# Mutating a minibinder against a Glutamicibacter DUF4240 protein

The target was a DUF4240 domain-containing protein from Glutamicibacter.

Target sequence: MEQGQFWDIISRSLEVSDGSIERQAAELEDILADLPPVQVASFNARFVSKNLELYSWELWGAAYVLYGGCSDDCFEYLRSWVVGQGQDYFKAVQRDPHTLDNGRLSFAFESDEAEWLSYVGEDAYLRASDGRDLYEDYPQSPSTIAVGEPSGTAWDEETVESLFPDLSPLP

Starting binder sequence: MKYEDLTDNEKIDLDVFIDEFQEGNISAEELIEIAKEYGISLDDLIAAESSGDVDLDPEFLEELKNN

All structures here were computer models of the binder with its target, and all binding outcomes were predictions from those models, not measurements.

## 1. D55->N

The binder mutation D55->N was predicted to strengthen binding. In its loop, D55 had sat near another negative charge, the target's E2. The neutral asparagine rested against E2 and hydrogen-bonded to it, and this favorable contact with the target's N-terminus probably helped. The binder's N9 also gained a hydrogen bond to the backbone of target P139. This design became the current lead.

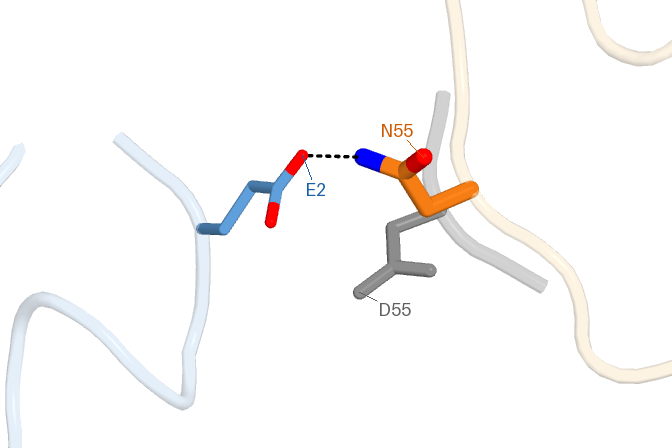
D55->N beside target E2, with the old side chain in gray, the new one in orange and target residues in blue. Only one of the repeated predictions is pictured each time, with dashes for its possible hydrogen bonds; some don't hold up in repeat predictions, and the text doesn't count them.

## 2. D44->E

D44->E, in the binder's third helix, was predicted to be neutral. Neither acid made lasting contact with the target, so the extra length apparently mattered little. The lead was unchanged.

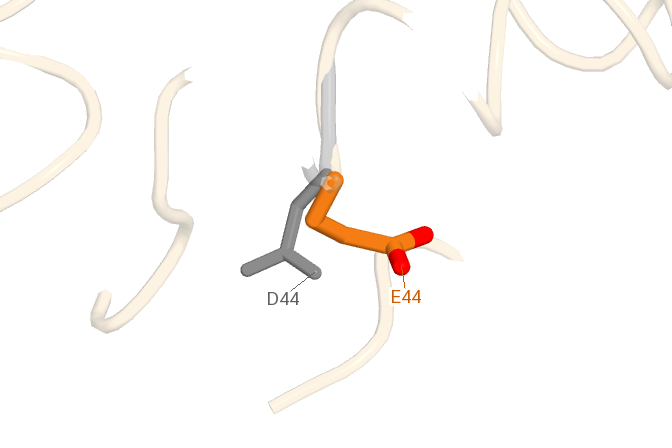
D44->E, with no target residue near enough to draw.

## 3. N9->Q and D13->L

With N9->Q and D13->L, both in the binder's first helix, predicted affinity fell sharply. Q9 touched target Y138 and Q140 but lacked the backbone bond to P139. Where D13 had only grazed target S141, the hydrophobic leucine lay against Q140, S141 and P142.

The binder shifted, parting its F17 from target S143 and its E20 from target E53. The new contacts may have come at the cost of the helix's fit. The pair was dropped.

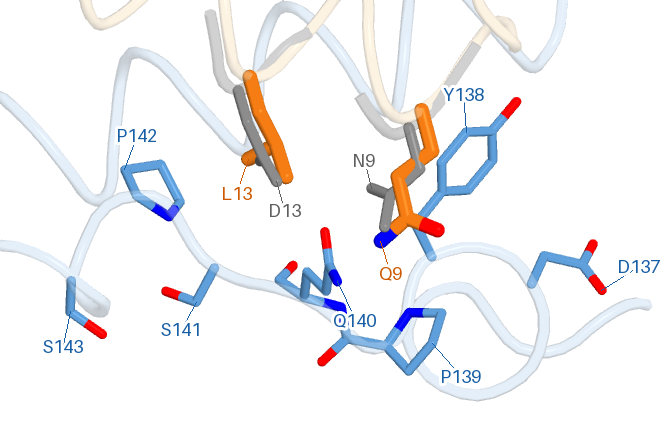
N9->Q and D13->L along the target stretch from D137 to S143.

## 4. D13->L and N55->E

Combining D13->L with N55->E had a strongly negative predicted effect. The lead had a light contact from position 13 to target S141 and a hydrogen bond from position 55 to target E2, but this design could not be placed reliably. L13 recurred from design 3, making it a suspect, though an unproven one. The lead stayed.

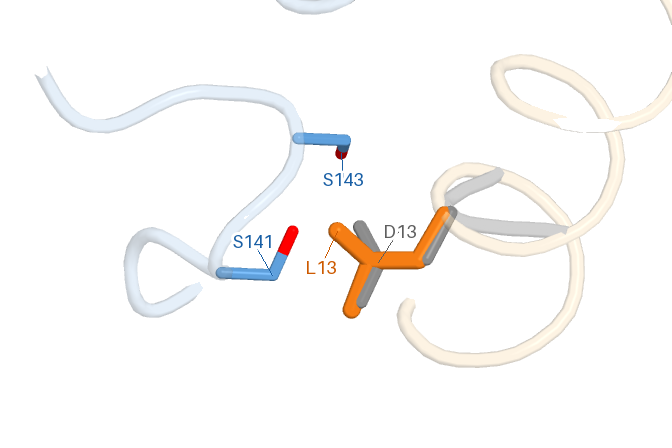
D13->L near target S141 and S143, with the variant overlaid on the earlier pose.

## 5. V16->Q and E23->D

V16->Q with E23->D, both in the first helix, was predicted to weaken binding greatly. V16 had made a nonpolar contact with target A45, while E23 had hydrogen-bonded to target Q3 and formed a salt bridge with K50. A longer, polar glutamine might have fitted poorly against alanine, but no dependable pose emerged to show this. Neither mutation was kept.

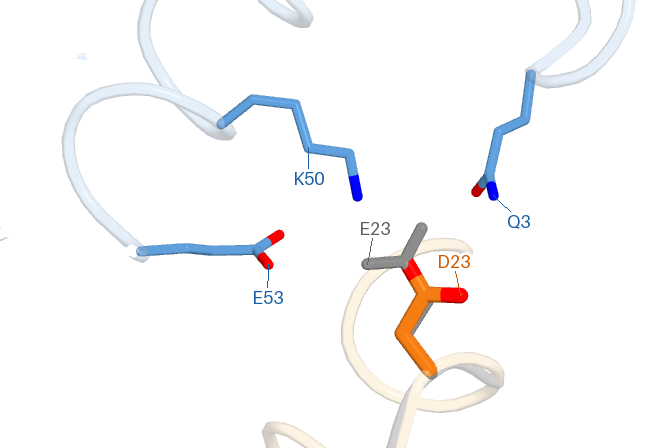
E23->D near target Q3, K50 and E53, with the variant overlaid on the earlier pose.

## 6. N9->Y and N25->K

N9->Y and N25->K together were predicted to be highly deleterious. They replaced two hydrogen-bonding asparagines: N9, which reached the backbone of target P139, and the loop residue N25, which reached target E53. Lysine might have complemented E53, and tyrosine might have crowded Y138, but the binder's placement was too uncertain to judge either. The design was set aside.

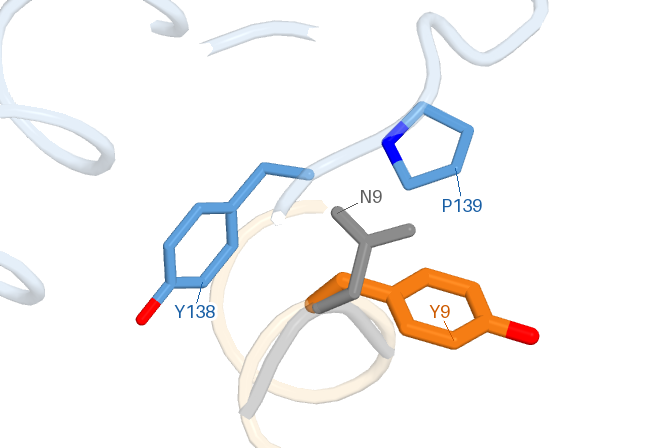
N9->Y near target Y138 and P139, with the variant overlaid on the earlier pose.

## 7. N9->Q and E23->D

Predicted affinity rose when N9->Q was paired with E23->D. Q9 preserved both the contact with target Y138 and the bond to the P139 backbone. The shorter D23 gave up target Q3 but kept the K50 salt bridge and touched E53. The binder's N25 also settled against E53, while its E20 lost contact with that acid, perhaps easing repulsion.

Neither mutation could be credited alone, but their tolerance here pointed to L13 and Q16 as the likelier problems in designs 3 and 5. This became the current lead.

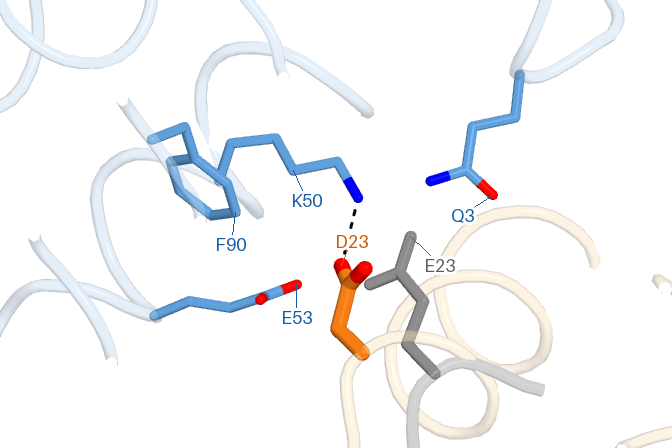
E23->D among target Q3, K50, E53 and F90.

## 8. N55->E

On its own, N55->E had a positive predicted effect. N55 had by now only brushed target E2. The longer glutamate lay against E2 and hydrogen-bonded to the backbone of target G4. Although a like charge returned, the added reach and backbone bond apparently outweighed it. E55 was carried forward.

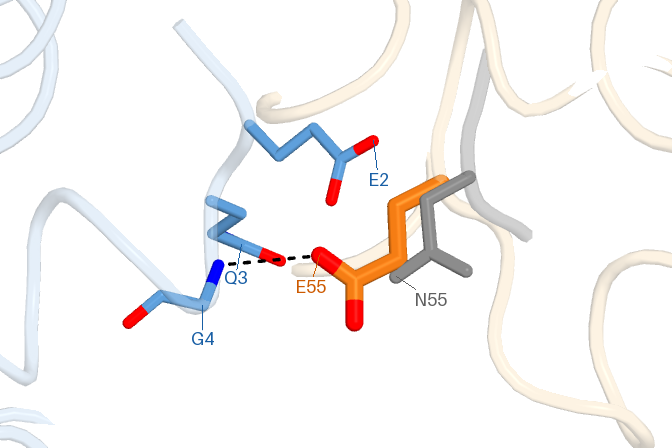
N55->E beside target E2, Q3 and G4.

## 9. E20->K and N25->V

The pair E20->K and N25->V was predicted to be beneficial. In the first helix, E20 had hydrogen-bonded to target S143 and T144, whereas K20 only skimmed S49, E53 and T144. V25 kept the contact with target E53 but not I145, and the binder's V16 gained one with target T144.

These contacts did not clearly explain the gain. A positive charge may have suited the neighborhood of E53, but the mutations were not separated. Both entered the current lead.

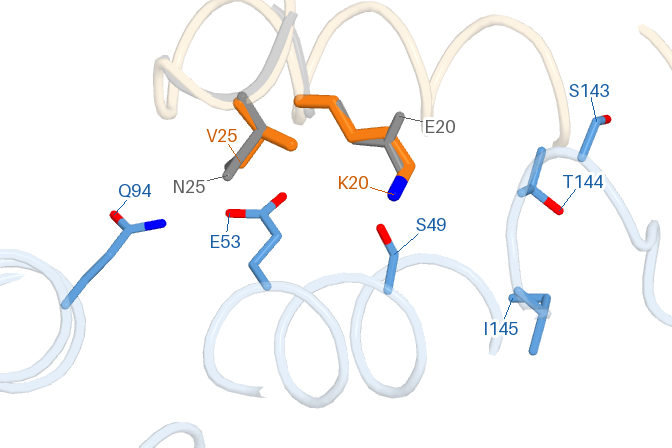
E20->K and N25->V near target S49, E53, S143, T144 and I145.

## 10. K11->Q and E37->S

K11->Q in the first helix and E37->S in the second left predicted affinity about the same. Neither position engaged the target consistently, before or after. Other changes may have canceled out: the binder's K20 gained contacts with target S49 and S143, while its F17 lost T144 and its D19 lost a salt bridge with K50. The lead stood.

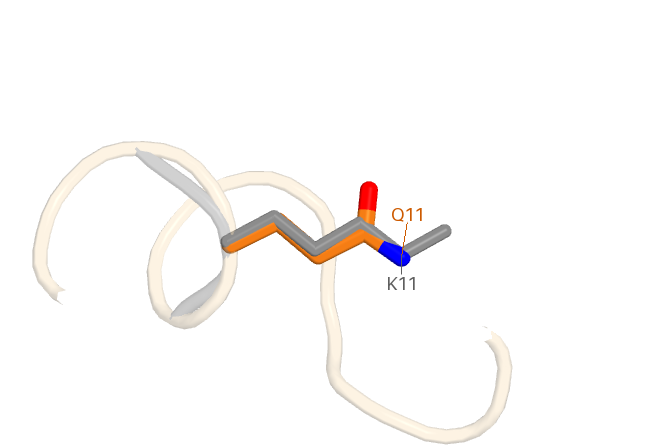
K11->Q, with no target residue within drawing range.

## 11. Q9->K and D13->N

The predicted effect of Q9->K with D13->N was negligible. Lysine still lay against target Y138 and added a hydrogen bond to the D137 backbone. Position 13 exchanged its contact with target T144 for a faint one with S141. Both sites seemed to tolerate these polar alternatives, but the pair was not adopted.

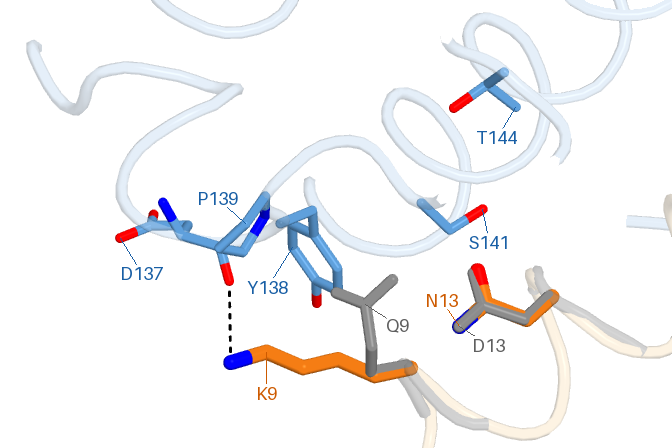
Q9->K and D13->N near target D137, Y138, P139, S141 and T144.

## 12. I12->N and K20->R

I12->N with K20->R was predicted to weaken binding severely. In the first helix, I12 had nestled among target A41, S42 and Y138. The variant took a different pose, with N12 hydrogen-bonded to target S143 and R20 moved over to D137, Y138 and P139. Losing a hydrophobic anchor plausibly dislodged the helix, although arginine could have contributed. Both mutations were discarded.

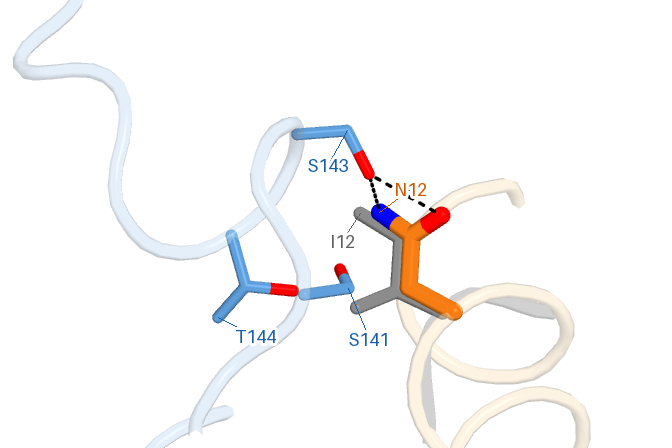
I12->N near target S141, S143 and T144, with the old binder overlaid on the new pose.

## 13. Q9->F and D19->E

Predicted affinity dropped steeply with Q9->F and D19->E. The binder shifted, and position 9 left target Y138 for S49 and L52. In the first helix, D19 had formed salt bridges with target R46 and K50, but E19 held no lasting contact despite its identical charge. The binder's V16 and F17 also lost contacts.

The aromatic ring may have favored another site, or the longer acid may have fitted poorly. The lead was retained.

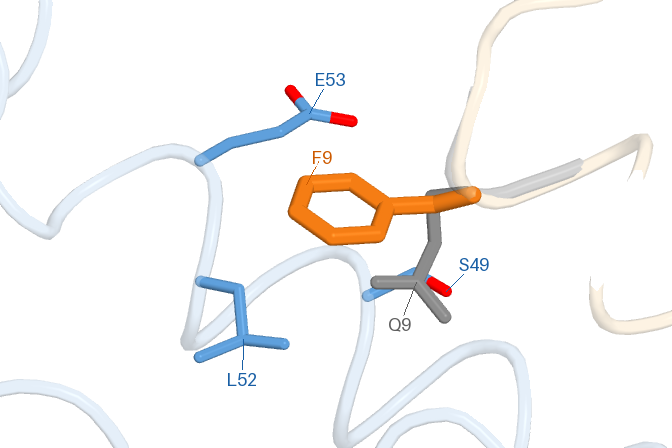
Q9->F near target S49, L52 and E53, with the old binder overlaid on the new pose.

## 14. D23->N

The single mutation D23->N was predicted to be strongly deleterious. Asparagine replaced the like-charge pairing with target E53 with a hydrogen bond, and the binder's E55 gained a bond to the backbone of target Q3. However, the salt bridge to target K50 disappeared. Because the two side chains were so similar in size, the lost charge was the likely cause. D23 stayed.

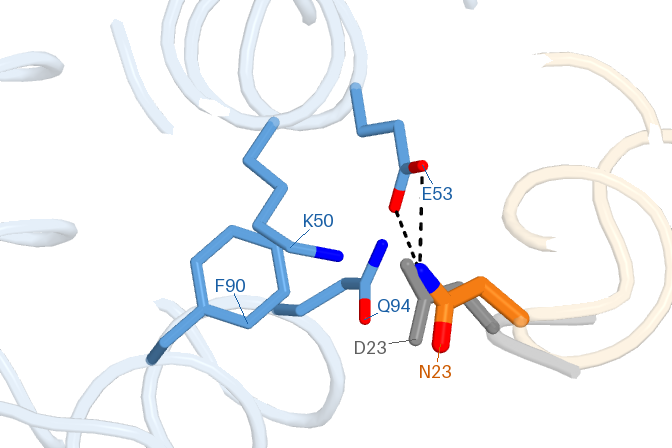
D23->N among target K50, E53, F90 and Q94.

## 15. S50->A

No real change in binding was predicted for S50->A. This third-helix position had no stable target contact with or without its hydroxyl, and the mutation was not kept.

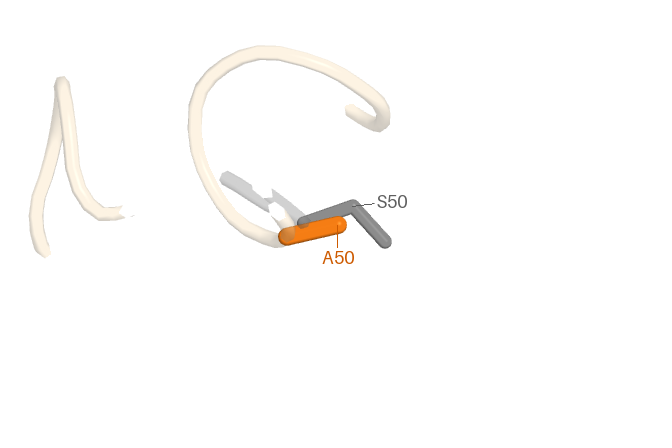
S50->A, with no target residue close enough to show.

## 16. D13->H and D23->Y

D13->H with D23->Y had a large negative predicted effect. Position 13 moved from target T144 to S141. Y23 touched target Q3, K50, F90 and K91 and hydrogen-bonded to W7 and Q87, but could not form the K50 salt bridge. The binder's Q9 also lost target Y138, and its V16 lost S49 and T144. The ring's contacts apparently could not offset these losses, though histidine may have shared the blame. The lead was kept.

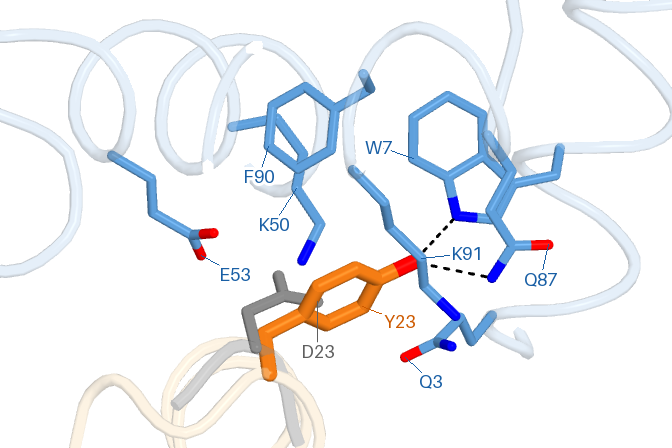
D23->Y among target Q3, W7, K50, E53, Q87, F90 and K91.

## What the predictions favored

The best overall was design 9, which differed from the start by N9->Q, E20->K, E23->D, N25->V and D55->E. Its modeled interface was confident, and its predicted binding was far stronger than the starting binder's.

Final binder sequence: MKYEDLTDQEKIDLDVFIDKFQDGVISAEELIEIAKEYGISLDDLIAAESSGDVELDPEFLEELKNN

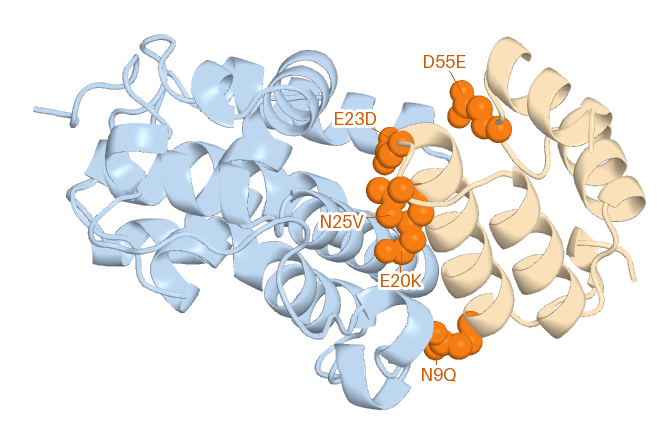
The final complex, with the target in pale blue, the binder in pale orange and the mutated side chains as orange spheres.

The binder's first helix carried most of the interface. The predictions favored keeping its hydrophobic residues: I12 against target A41, S42 and Y138, V16 against A45, S49 and T144, and F17 against S143 and T144. D8 also touched target V38, though neither it nor F17 was varied.

Short acids suited the target's basic patch, with binder D19 pairing with R46 and K50, and D23 with K50. The charge at position 23 had the most direct support. Binder position 9 accommodated a flexible polar side chain against target Y138, and position 13 a small polar one. K20 and V25 were favored as a pair near target E53, and glutamate at position 55 reached the backbone of target G4.

The predictions argued against removing the acid at position 23. From paired mutations only, they also cautioned against polar residues at 12 or 16, aromatic rings at 9, leucine or histidine at 13, and a longer acid at 19. Mutations away from the interface offered no predicted gain, and new contacts did not pay when the first helix lost its established ones.